Engineer: The target is an HD domain-containing protein from Bacteroidota.

Target sequence: MNPLIEELLQKFQSAIGSDYDKYRNHVYRVFLNCLLLDTIKDNEDKYAIAAVFHDIGIWTNHTFDYLAPSIEQVKIYLTETNRQDCIEEIKLMIDNHHKISSYKAQYSQTVETFRQADWIDVSFGILTFGADKQSTQLNKQQFPTLGFHRFLIKATAKNFFKHPLNPLPMFKK

Starting binder: MSRLERLKEEFDEIFENNSEEEAARIGVRGFPDLVRHIGEDSEESDKELVEYLLAYLMVMDRYRRRRRRR

Modelled complex:
Amino acid sequence: MNPLIEELLQKFQSAIGSDYDKYRNHVYRVFLNCLLLDTIKDNEDKYAIAAVFHDIGIWTNHTFDYLAPSIEQVKIYLTETNRQDCIEEIKLMIDNHHKISSYKAQYSQTVETFRQADWIDVSFGILTFGADKQSTQLNKQQFPTLGFHRFLIKATAKNFFKHPLNPLPMFKK
Amino acid sequence: MSRLERLKEEFDEIFENNSEEEAARIGVRGFPDLVRHIGEDSEESDKELVEYLLAYLMVMDRYRRRRRRR
Repeated sequence: MNPLIEELLQKFQSAIGSDYDKYRNHVYRVFLNCLLLDTIKDNEDKYAIAAVFHDIGIWTNHTFDYLAPSIEQVKIYLTETNRQDCIEEIKLMIDNHHKISSYKAQYSQTVETFRQADWIDVSFGILTFGADKQSTQLNKQQFPTLGFHRFLIKATAKNFFKHPLNPLPMFKK
Repeated sequence: MSRLERLKEEFDEIFENNSEEEAARIGVRGFPDLVRHIGEDSEESDKELVEYLLAYLMVMDRYRRRRRRR
């Protein structure tokens, strides 16, 4: 278990409610996928923070338009913990995590790693980005999905029918 | 050829032969039929639904990037 992830998730336990275990397991799978893709130890805490906050707006603001709320929550946390130097990097990790195309601008090492790590998980491993499949399958065994993908499918389908050209927040702008 | 690649080819043809708006409507209309066909709640059925959405998103993103470069 990662103590930073646990501390942060417990802060949002009431907001996440009955979805807590499925989101916690998604957070851990994404975090572990980051570590498969990037072995730079100094980036580990940034992946942990981004993993907890990236989808949190779904529950704090009850919306699939969750990017801005998620970014606001992480900016508050980083300011309170004197990590203001990471705000832009982690904001970009969250802001770009759902994009299909590769991220190539500032902070590309962590922003692209986090984007790929999330896509590995939400795609059921259909997308691998070179990550070892045995390792991602072991991560899934340790942190089972618990219906997370069905939850996402229902939310995405609802948004897809209402906004066929903007099925995810990234396509609204 | 994998299912993902077959779906991407189908969506490529749809986006090549239609406006972005009409291609999107075709993609949206196909999803309920897939849900009815699958029927049962399982991890394998979830993976099939994810493949459909992924293929759609990948193709739509490629066509949107082509438009932005112009």

Analyst: However plausible they seem, all structures and binding effects here are computed, not measured.

Engineer: Is the S2→T/D41→V candidate likely to gain or lose affinity?

Analyst: Likely neither. Binder position 2 has no stable contact either way. In a binder loop, V41 still lies against target R150 but loses aspartate's salt bridge, so that charge pair seems dispensable.

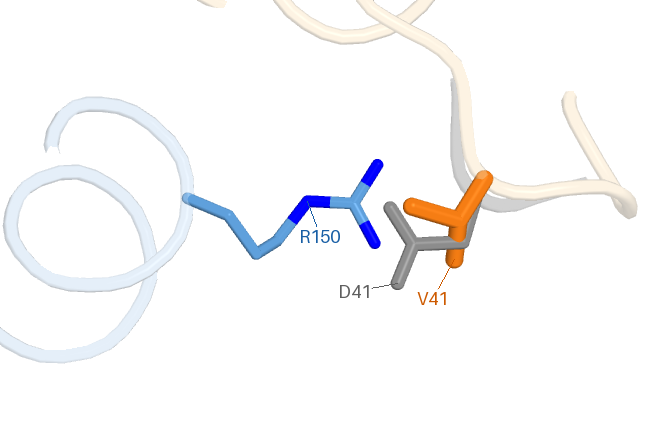
D41→V beside target R150, with the old side chain gray, the new one orange and target residues blue. Throughout, dashed lines are the polar contacts of just the one model drawn; some don't hold up in repeat predictions, and the text doesn't count them.

Engineer: Does P32→L/V50→W/R64→M improve binding?

Analyst: No, a large regression is predicted. L32 gains contact with target F161, while M64 loses the hydrogen bond to target L165's backbone. W50 leaves target S123 and reaches V122, H149 and L152. Tryptophan may be too bulky there, though no mutation is isolated.

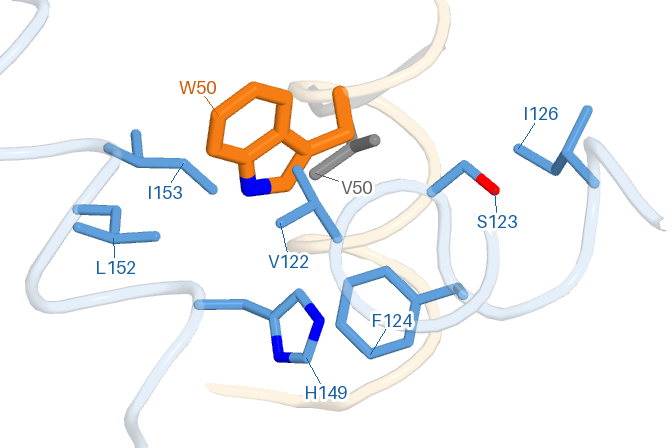
V50→W among target S123, F124, H149 and I153.

Engineer: How does E21→K/E43→R affect recognition of the target?

Analyst: Predicted recognition suffers. Binder E21 only grazes the target, but E43 pairs with target K140, hydrogen-bonds to T145 and rests on F124. Arginine keeps none of this, plausibly because its positive charge is unwelcome near K140.

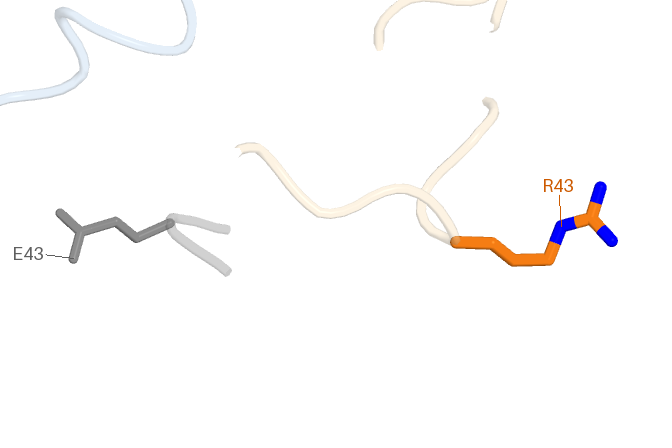
E43→R, with the old binder overlaid on the new pose and no target residue near enough to show.

Engineer: Tell me whether P32→L/D61→V affects binding.

Analyst: It doesn't appear to in the model. L32 adds contact with target F161, while V61 lets go of target I100, and binder M60 and R64 slip off target F171. Gains and losses may cancel.

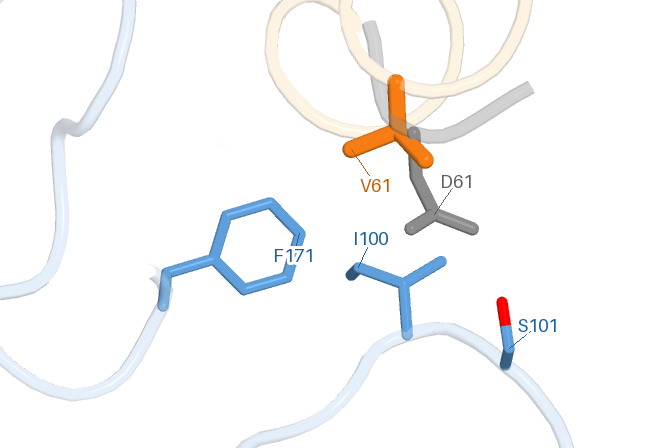
D61→V near target I100, S101 and F171.

Engineer: What does D46→R/R65→E do to affinity?

Analyst: It lowers predicted affinity. On binder helix 3, R46 keeps aspartate's neighbours and adds target H149, but replaces a salt bridge to target R150 with a long, like-charged side chain. That seems likelier to matter than binder R65 losing its faint touch on target S101.

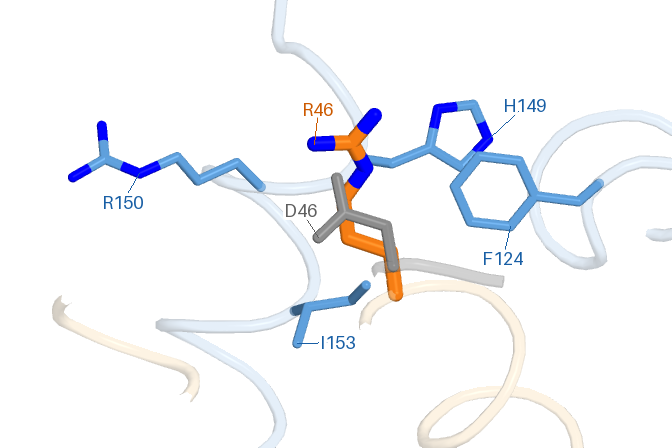
D46→R beside target F124, H149, R150 and I153.

Engineer: What is the expected affinity change for G27→A/P32→S/D41→V?

Analyst: An increase, making this the current lead. A27 and S32 only brush target F160 and F161, and V41 again gives up its salt bridge, so contacts don't explain the gain. Replacing glycine and proline may steady binder helix 2, since both tend to disrupt helices.

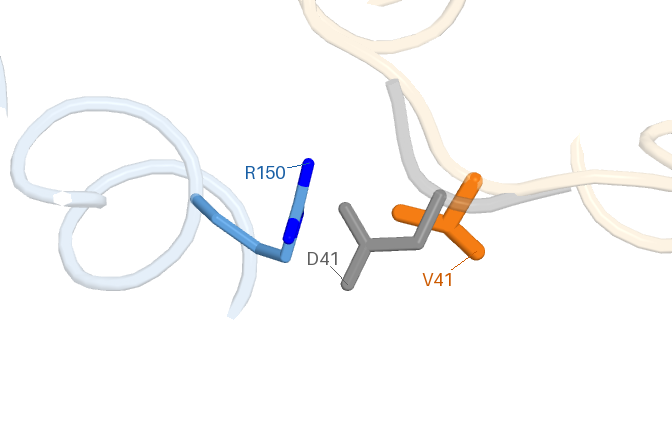
D41→V next to target R150.

Engineer: Is F31→M/L57→M likely to gain or lose affinity against that lead?

Analyst: Affinity probably holds. M31 loses target A157 but keeps F160 and F161, and M57 loses target F171 but keeps I100, P167 and L168. Flexible methionine seems an adequate substitute on both hydrophobic patches. The lead stays.

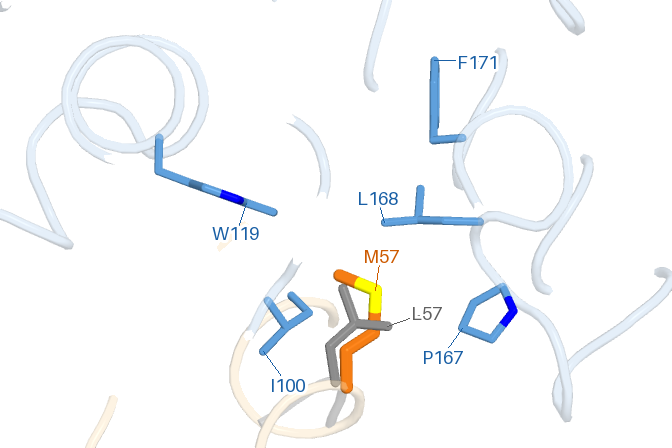
L57→M among target I100, P167, L168 and F171.

Engineer: Is Y56→L/M58→S/D61→N an improvement?

Analyst: No, predicted binding falls sharply. L56 still touches target F160 but lacks tyrosine's hydroxyl for bonding to P164's backbone. Small S58 loses target I100, which N61 retains. The pose shifts and other hydrophobic contacts go, suggesting that Y56, M58 or both help seat the helix.

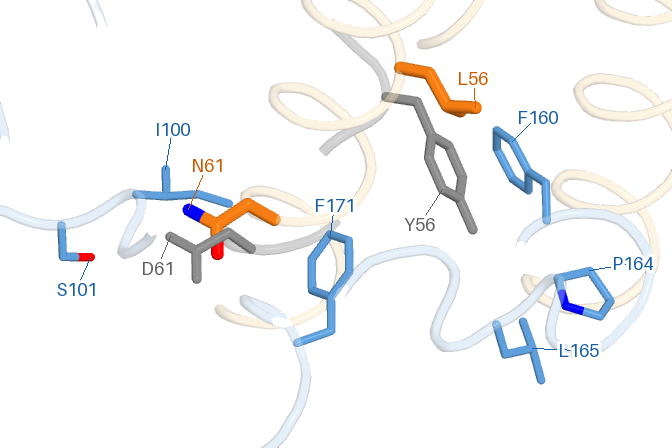
Y56→L/D61→N near target I100, F160 and P164.

Engineer: How does D46→A/E51→N affect recognition?

Analyst: Modelled recognition is essentially the same. A46 loses target R150 and I153, keeps F124 and gains H149, while N51 stays on target I126. The salt bridge at 46 thus looks optional, and arginine's earlier trouble may reflect its size or charge.

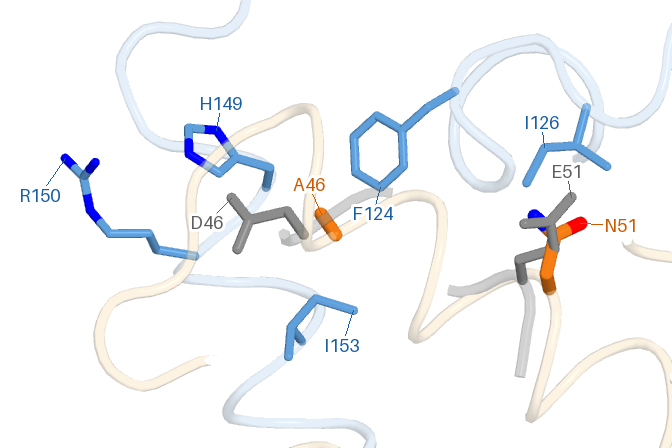
D46→A/E51→N near target F124, I126, H149 and R150.

Engineer: Does K47→F/M60→W/R64→E affect binding?

Analyst: Not noticeably, by prediction. F47 covers target F124 and I126 as lysine does. E64 loses the hydrogen bond to target L165's backbone, but W60 forms one while giving up target F171, which may compensate.

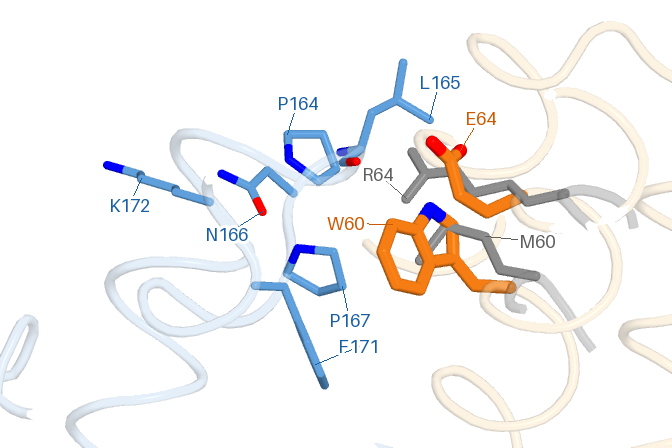
M60→W/R64→E beside target L165, P167 and F171.

Engineer: What does R65→K/R68→E do to affinity?

Analyst: It leaves predicted affinity about unchanged. Binder position 65 just skims target S101 with either residue, and 68 makes no lasting contact, which probably explains why a charge reversal is tolerated.

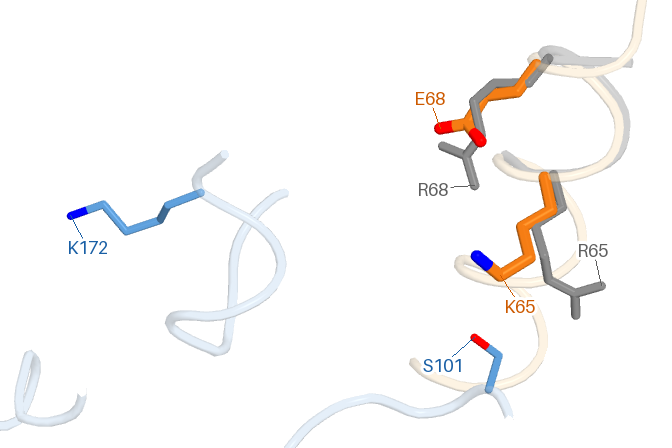
R65→K/R68→E near target S101 and K172.

Engineer: What change is expected for D46→W/M60→V?

Analyst: A decrease in predicted affinity. W46 keeps aspartate's neighbours without the salt bridge, and binder V41 loses target R150. Shorter V60 retains target F171 but no longer reaches L165 or P167. Crowding at 46 or lost coverage at 60 could be responsible.

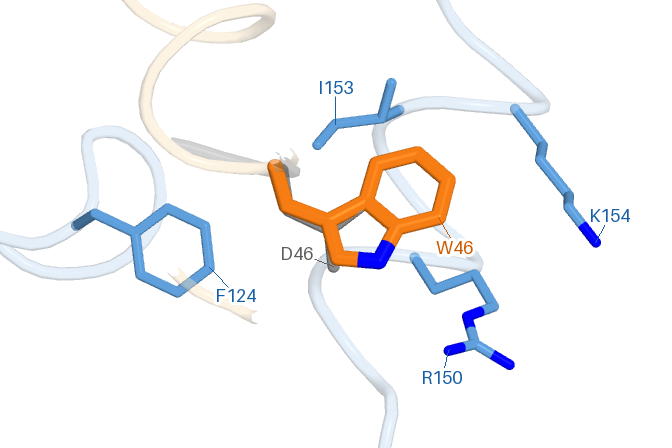
D46→W beside target F124, R150 and I153.

Engineer: Is L57→F/D61→N likely to gain or lose affinity?

Analyst: Likely neither. F57 trades target I100 for T156 while keeping P167, L168 and F171, and N61 stays on I100. The site around 57 seems to accept varied hydrophobic shapes.

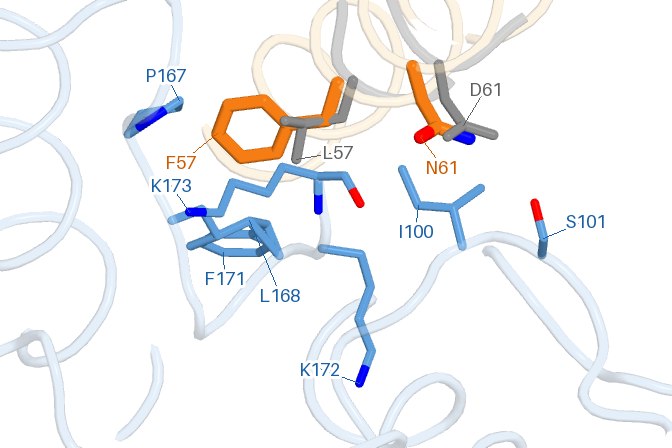
L57→F/D61→N near target I100, P167, L168 and F171.

Engineer: Does V50→T/L57→M improve binding?

Analyst: Yes, an improvement is predicted, and this becomes the current lead. M57 keeps all of leucine's partners. T50 keeps target S123 and F124 but loses I153. Threonine is valine-sized, and its hydroxyl may suit the neighbouring serine, but no new contact explains the gain or separates the two mutations.

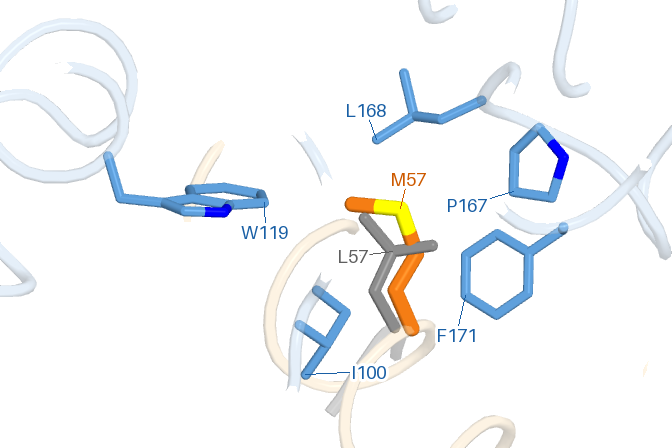
L57→M against target I100, W119, P167, L168 and F171.

Engineer: How does M60→Y/R64→Y affect recognition?

Analyst: Predicted recognition suffers badly. Y60 takes over the hydrogen bond to target L165's backbone, Y64 merely grazes target K173, and binder positions 57 and 60 both lose target F171. Two rings may fit poorly here, but the tolerated W60/E64 candidate makes similar trades, so contacts don't fully explain this.

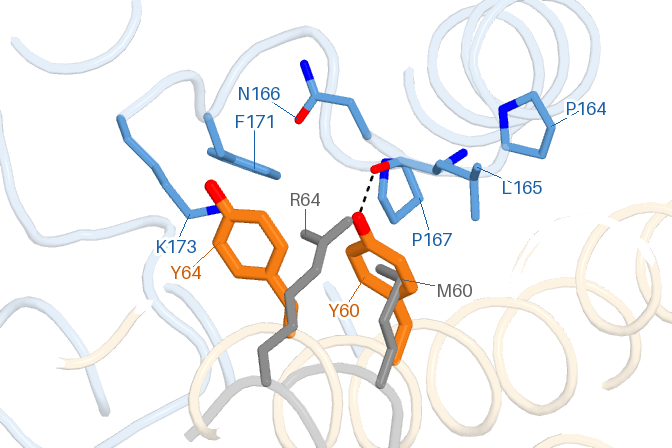
M60→Y/R64→Y near target L165, P167, F171 and K173.

Engineer: Does E43→D/E51→S/R64→V affect binding?

Analyst: It seems to: predicted binding weakens greatly, and no reliable pose emerges, so the new contacts are unknown. In the lead, these positions meet target K140, I126 and L165, respectively. Shortening all three side chains may remove too much support at once.

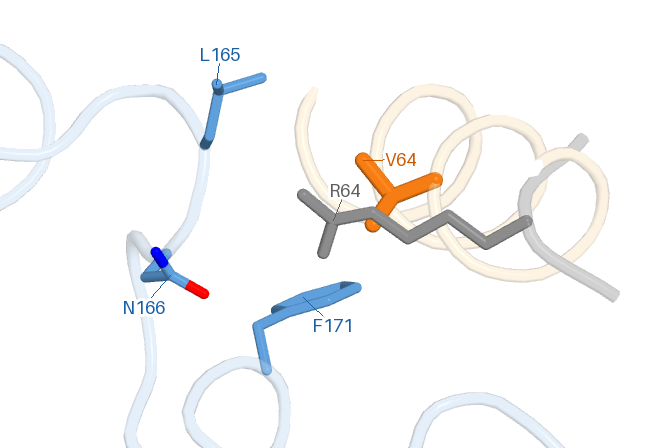
R64→V near target L165, N166 and F171, with the variant overlaid on the lead's pose.

Engineer: Which design is best overall?

Analyst: The one carrying G27→A/P32→S/D41→V/V50→T/L57→M. It is predicted to bind far better than the start, with a confidently modelled interface.

Final binder: MSRLERLKEEFDEIFENNSEEEAARIAVRGFSDLVRHIGEVSEESDKELTEYLLAYMMVMDRYRRRRRRR

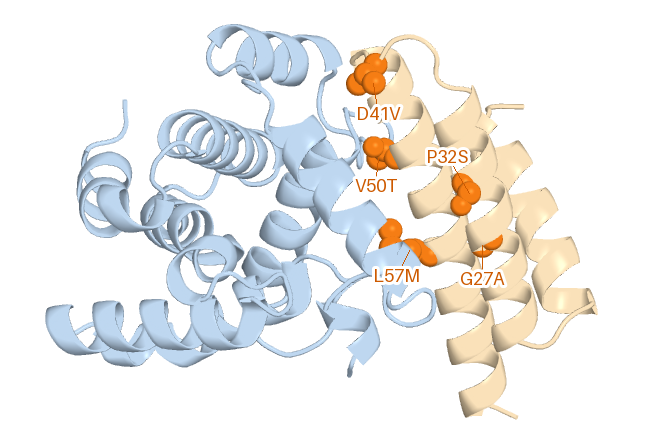
The final complex, with the target pale blue, the binder pale orange and side chains that differ from the start as orange spheres.

Engineer: What does this target want from a binder?

Analyst: The predictions favor a broad hydrophobic face. On binder helix 2, V28 and F31 cover target F160 and F161, with alanine at 27 and serine at 32 alongside. On helix 3, L49, L53, L54, M57, M58 and M60 span target I153, F160, W119, I100 and the loop around P167. Position 57 accepts methionine, leucine or phenylalanine.

They also favor glutamate at binder 43 facing target K140, a small residue at 46, compact threonine at 50, and Y56 and R64 hydrogen-bonding to the target backbone, though W60 may stand in for R64. The salt bridges to target R150 each look dispensable.

Avoid arginine at 43 or 46, tryptophan at 46 or 50, paired tyrosines at 60 and 64, and shrinking several contact residues together. Each warning comes from combined mutations, so individual blame remains an inference.